Target, the nucleoid-associated protein CMJ74_08925 from Planctomycetia: MFKGIGDLAGMLKQAQSMGSRMKEMNEQLSAMRATGNAGGGLVEVEVNGLGEMTRISIDPTLLEKKDLELIEDLVPAATNAALQKAKQQQARTMQDLAGGMDIPGLSDAINSLGDPSGNVPPASES

Starting minibinder: STLEAYLPKDMSPEERAQGFAYFTTERMQQQGMSNEEIIEQLENEARNSKRPEMRKAMLEMVKALQ

Computed backbone of the complex, before any changes:
């Protein structure tokens, strides 16, 4: 009775704290921004930590060339570059937060996001 | 503009791809990017291009920077 009641209350507080921290982390990811470039800056894409594109900027000189294939090459390149940077920034931010925290499961989550390749394995990881 | 200087209308697709690879490399160098950073961007652009002449031009530029 004594041990069971005190242990249950402690477990509930830990679960609530972890749920609150995970919600805060998700909100931080949504607010995060990373940019990618292609063509030396002719196309710039911005994404958030959830992998959503928030902005694209295309240099007007690309419209003057009327080279649609060039634009179609550069947009995916800039987008994928932005997504790669977002993954790296997420991993670094979470490692910095974990360095002073004792949160169950956080290290495992960070390790899952922080796969170090930089060249993220094709499609399955990015 | 400087892009038009590298891509005249009378160039072949291969020459235009080479001109663009040179243009984007020079632009990145002027931005202060290291050769390693430039190579990474050129390799990314090659992977995402659907045009064989563009992929070849980008990868030839990578070799020149190594």
């Amino acid at each position: 009775m004594f041990k069971g009641i005190g242990d249950l209350a402690g477990m509930l507080k830990q679960a609530q704290s972890m749920g609150s921290r995970m919600k805060e982390m998700n909100e931080q990811l949504s607010a995060m921004r990373a940019t990618g470039n292609a063509g030396g800056g002719l196309v710039e894409v911005e994404v958030n930590g959830l992998g959503e594109m928030t902005r694209i900027s295309i240099d007007p000189t690309l419209l003057e060339k009327k080279d649609l294939e060039l634009i179609e090459d550069l947009v995916p390149a800039a987008t994928n570059a932005a997504l790669q940077k977002a993954k790296q920034q997420q991993a670094r931010t979470m490692q910095d937060l974990a360095g002073g925290m004792d949160i169950p499961g956080l290290s495992d989550a960070i390790n899952s996001l922080g796969d170090p390749s930089g060249n993220v394995p094709p499609a399955s990881e990015s | 503009s400087t892009l038009e200087a590298y891509l005249p209308k009378d160039m072949s697709p291969e020459e235009r791809a080479q001109g663009f690879a040179y243009f984007t490399t020079e632009r990145m160098q002027q931005q202060g990017m290291s050769n390693e950073e430039i190579i990474e961007q050129l390799e990314n652009e090659a992977r995402n291009s659907k045009r064989p002449e563009m992929r070849k031009a980008m990868l030839e530029m990578v070799k020149a920077l190594q």

The target's site joined a strand and glycine-rich loop (N37 to L42) to a helical surface carrying nonpolar L70, L74, P76 and A77 and acidic E69 and D73, with D59 and D67 nearby. The binder met it mainly through helices 2 and 3 and the loop after helix 3. All structures and outcomes below are model predictions, plausible but untested by experiment.

## Design 1: N48W/R51W

N48W/R51W outperformed the starting binder in silico. At the end of binder helix 3, W48 gave up asparagine's hydrogen bond to target N80 but lay across P76, A77, N80 and P121. In the following loop, W51 traded salt bridges with E69 and D73 for packing against E69 and L70. Broad rings may have buried enough surface to repay the lost polar bonds, though neither change was tested alone. This became the running best.

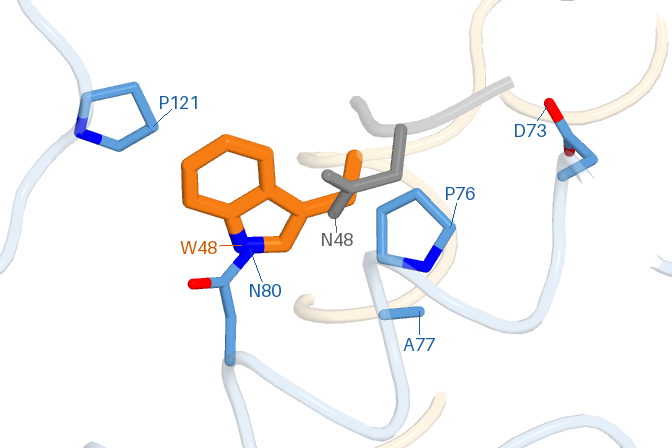
N48W beside target D73, P76, A77, N80 and P121, with the old side chain gray, the new one orange and the target blue. Each close-up shows one of several predicted models, with close polar atoms joined by dashes; a bond that most other predictions lack is treated as absent in the text.

## Design 2: F20L

F20L was computed to be unfavorable. From helix 2, phenylalanine had covered target G39, L42, L70 and L74, whereas leucine only grazed L42 and L70. Although also nonpolar, it was probably too small for this patch.

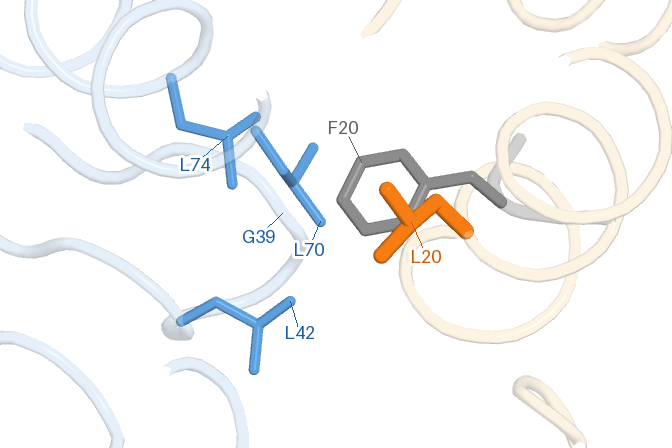
F20L with target G39, L42, L70 and L74.

## Design 3: F20Y/W48Y/M54L

By the model, F20Y/W48Y/M54L was far less likely to bind than the running best. Y20 hydrogen-bonded to the backbone of target G39 but lost L42, while Y48 no longer reached P76 or P121. Position 54, in helix 4, was marginal before and after. Reduced nonpolar coverage could explain the drop, but the causes cannot be separated.

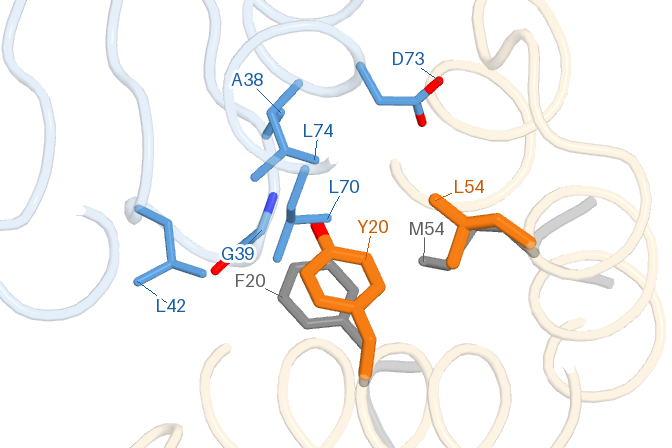
F20Y and M54L with target A38, G39, L42, L70, D73 and L74.

## Design 4: T24I/R27L

T24I/R27L underperformed in silico. Both helix 2 residues had hydrogen-bonded to the backbone of target G40, and R27 had also formed a salt bridge with D59. Their nonpolar replacements could do neither. Glycine leaves its backbone exposed, so this loop probably needed some polar partners.

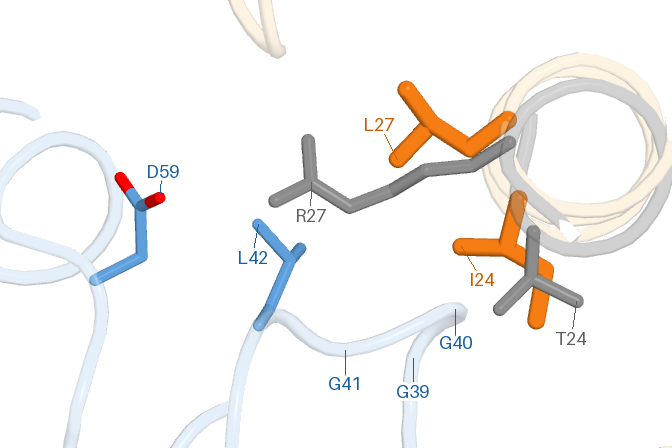
T24I and R27L with target G39 to L42 and D59.

## Design 5: Q41L

The model rated Q41L less likely to bind. In the running best, this helix 3 residue only brushed target N37, as did leucine. Elsewhere, binder T24 lost its bond to G40 and other contacts shuffled, leaving no clear explanation.

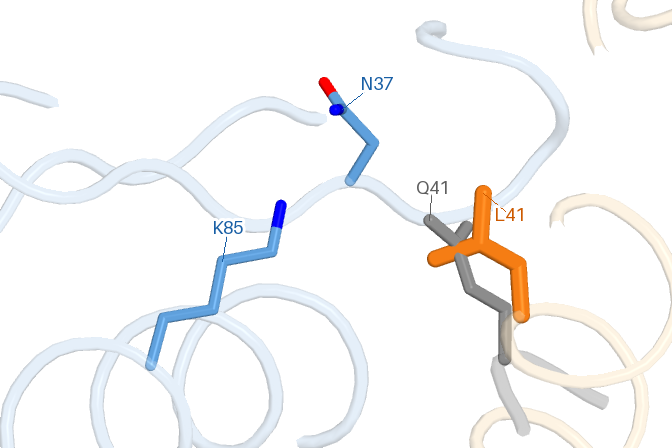
Q41L with target N37 and K85.

## Design 6: E45D

E45D was computed to be strongly unfavorable. From helix 3, glutamate had rested against target A38 and hydrogen-bonded to the G39 backbone. With aspartate, the model could not place the binder reliably. The charge was unchanged, suggesting that reach mattered: a shorter chain holds its carboxylate closer to the helix and offers less carbon for packing.

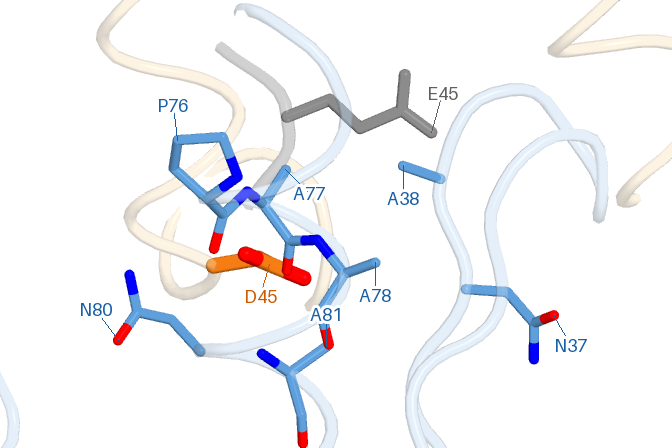
E45D laid onto the earlier pose, with target N37, A38, P76, A77, N80 and A81.

## Design 7: L3M/F23I/Q41M

In silico, L3M/F23I/Q41M underperformed the running best. In helix 1, M3 kept target T61 but lost L42 and L62. In helix 2, I23 lacked phenylalanine's contact with L42. M41 settled against N37, but this perhaps could not offset uncovering L42.

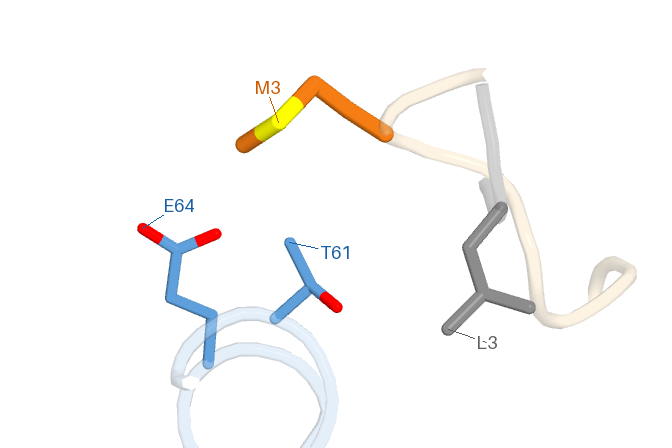
L3M with target T61 and E64, the old binder laid onto the new pose.

## Design 8: L7M

L7M was computed to be favorable and became the running best. This loop position after helix 1 had hydrogen-bonded through its backbone to target K65, whereas methionine leaned against L70. Its long, flexible side chain probably extended the nonpolar patch around binder F20, outweighing contacts lost by L3 and W51.

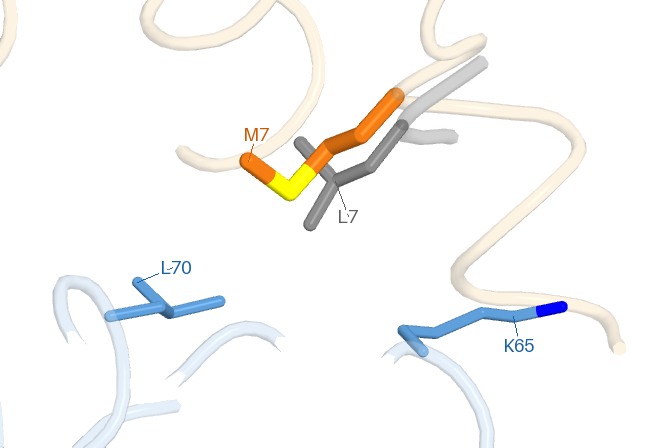
L7M with target K65 and L70.

## Design 9: T24R/M28V/S49A

T24R/M28V/S49A made binding less likely, by the model. R24 touched target G39 and G40 without threonine's hydrogen bond, and V28 kept methionine's contact with G40. In the loop after helix 3, A49 lacked the hydroxyl that had bonded to D73. Binder Q31 also lost its bond to G40. These polar losses may have outweighed a new salt bridge from binder K50 to E72.

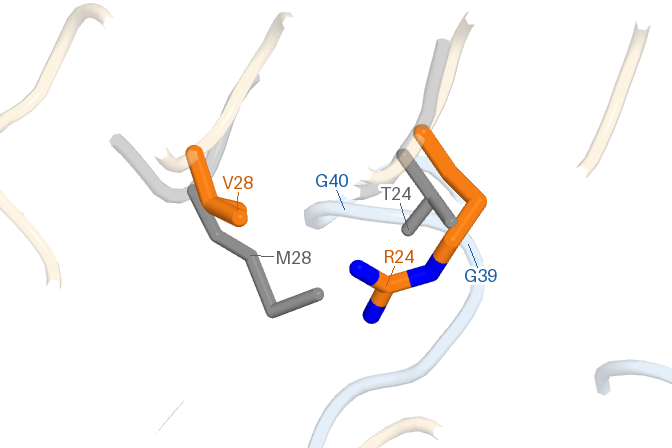
T24R and M28V with target G39 and G40.

## Design 10: M7V/S49E/K50Y

M7V/S49E/K50Y underperformed badly in silico, and no dependable binding arrangement emerged. Binder M7 had touched target L70, while S49 and the K50 backbone had bonded to D73. Valine may have been too short, and glutamate may have repelled D73, but neither was tested alone.

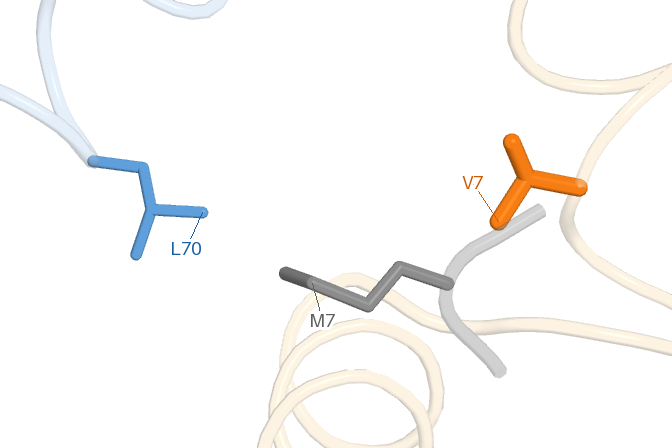
M7V laid onto the earlier pose, with target L70.

## Design 11: E4Q/F20L/K50E

The computed effect of E4Q/F20L/K50E was highly unfavorable. In helix 1, neutral Q4 still touched target K65 but lost the salt bridge. L20 retained only L70, echoing design 2. E50 kept the backbone bond to D73 while adding negative charge to an acidic neighborhood, a possible further cost.

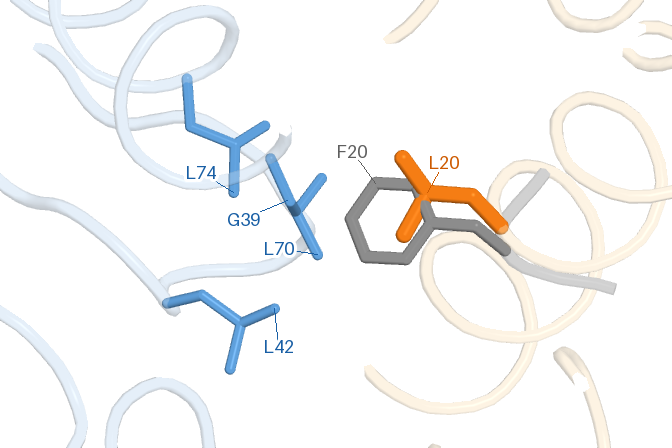
F20L with target G39, L42, L70 and L74.

## Design 12: R27N/W51Q

R27N/W51Q was less likely to bind, by the model. Q51 hydrogen-bonded to target D73 and lay against E69, where tryptophan had by now only skimmed L70 and D73. N27 still touched G40 but lost arginine's bonds to G40 and D59. As in design 4, losing arginine's length and charge was a plausible cause.

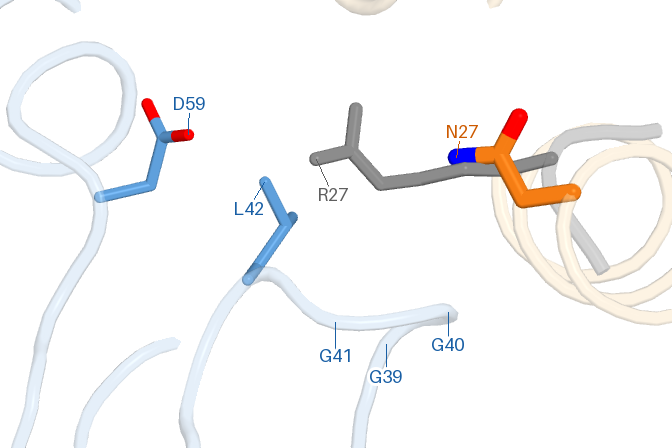
R27N with target G39 to L42 and D59.

## Design 13: F23W/E45K

F23W/E45K underperformed by a wide margin in silico, leaving the binder's position uncertain. Tryptophan may have crowded target L42, where phenylalanine had fitted. Lysine had reach, but its positive charge may not have suited glutamate's place beside A38 and G39.

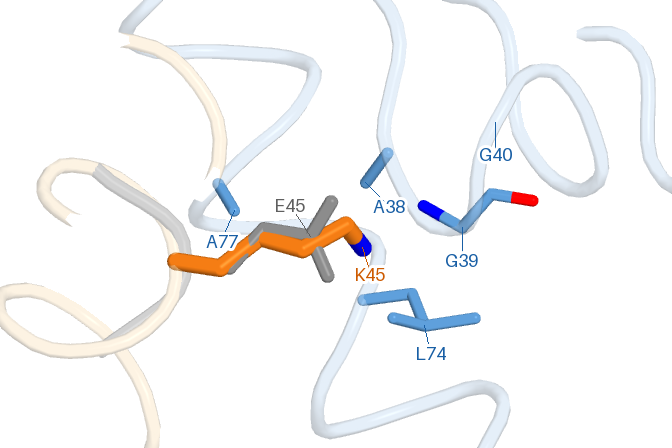
E45K laid onto the earlier pose, with target A38, G39, G40, L74 and A77.

## Design 14: N35D

N35D was computed to be about neutral, so the running best stood. Neither residue at this helix 3 position made lasting contact with the target, which probably explains why the added charge mattered little.

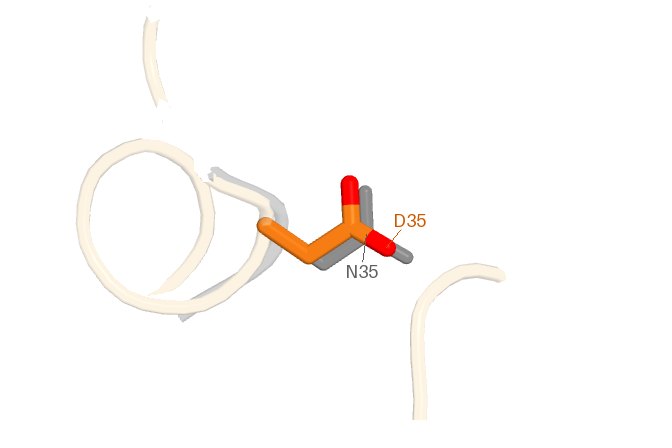
N35D, with no target residue near enough to draw.

## Design 15: M33A/N35D/E45M

M33A/N35D/E45M outperformed the running best in silico and replaced it. Loop position 33 and position 35 stayed clear of the target. M45 exchanged glutamate's hydrogen bond for packing against A38 and G39. Binder Q41 gained contact with A38 and a bond to the G39 backbone, while T24 lost its bond to G40. Methionine plausibly supplied reach without burying a charge. N35D alone had been neutral, but a contribution from M33A cannot be excluded.

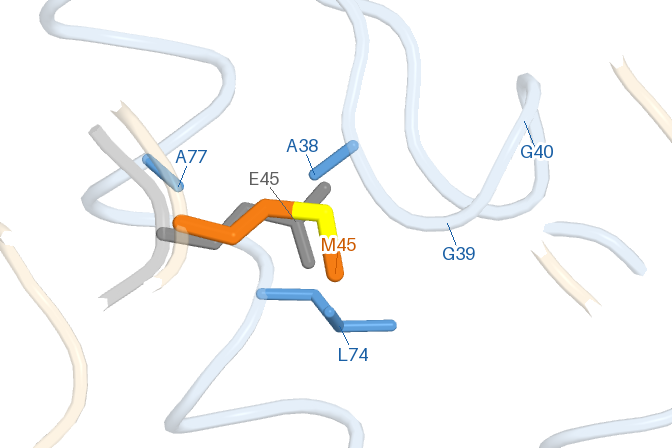
E45M with target A38, G39, G40, L74 and A77.

## Design 16: R16L/W51F

By the model, R16L/W51F was much less likely to bind. In helix 2, leucine lost arginine's salt bridge with target D67. F51 touched E69 and D73 rather than E69 and L70, and the binder shifted on the target. Either change could have loosened this edge of the interface.

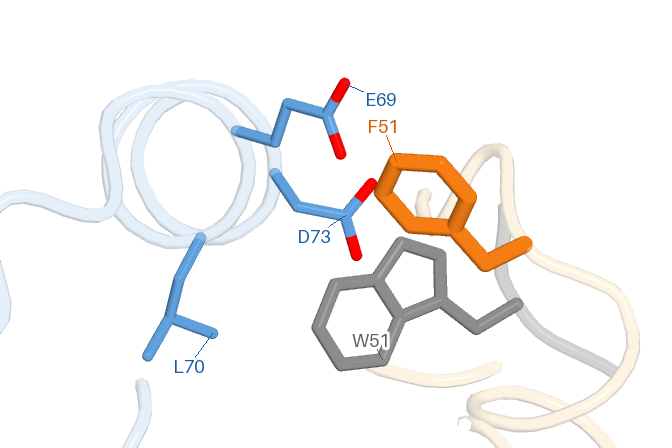
W51F with target E69, L70 and D73.

## Design 17: K50Y

K50Y performed about as well as the running best in silico and was not kept. Tyrosine preserved the bond to target D73, as expected for a contact made through the binder's backbone. This tolerance suggests that the other changes drove the loss in design 10.

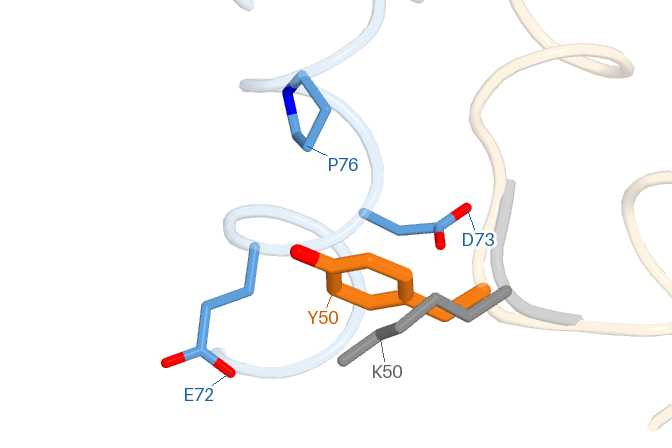
K50Y with target E72, D73 and P76.

## Design 18: R27F/Q41N

R27F/Q41N was computed to be very unfavorable, and the model found no convincing complex. Phenylalanine could not reproduce arginine's bonds to target G40 and D59. Q41 had by now lain along N37 and A38 and bonded to the G39 and G40 backbones, which shorter asparagine may not have reached.

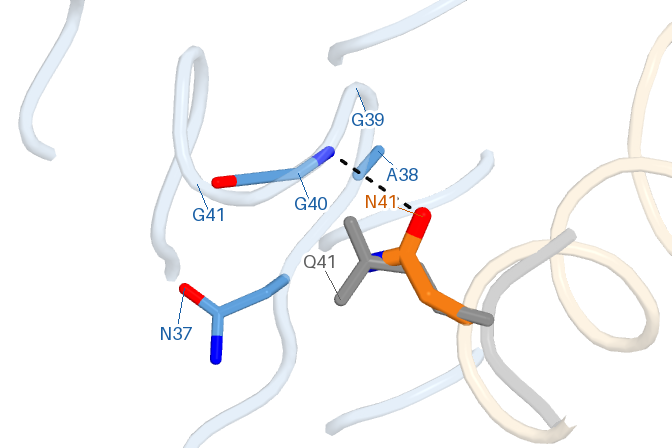
Q41N with target N37 to G41.

## What the target favors

The best overall was design 15: STLEAYMPKDMSPEERAQGFAYFTTERMQQQGASDEEIIEQLENMARWSKWPEMRKAMLEMVKALQ

It carried L7M/M33A/N35D/E45M/N48W/R51W. The model gave it a confident interface and rated it far more likely to bind than the start.

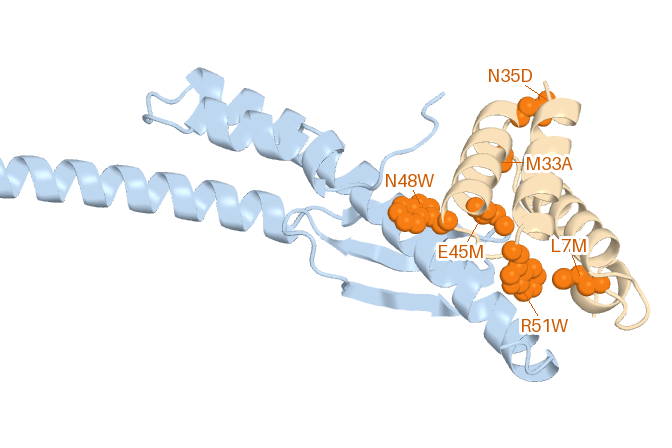
The final complex, with the target pale blue, the binder pale orange and the changed side chains as orange spheres.

The predictions favor broad nonpolar coverage of the target's leucines: binder F20 over L42, L70 and L74, supported by F23, M7 and W51. They also favor a large ring at binder 48 over P76 and A77, and a long, uncharged side chain at 45 against A38 and G39.

Around that packing, they favor polar partners: binder R27, Q31 and Q41 for the glycine loop's backbone, R27 and R16 for D59 and D67, and S49 for D73. Several of these preferences rest on combined changes. Binder positions 35 and 50 tolerated the single changes tried.

The predictions argue against shrinking F20, shortening the side chain at 45, replacing Q41 or either of those arginines, and, more tentatively, placing acidic side chains beside target D73.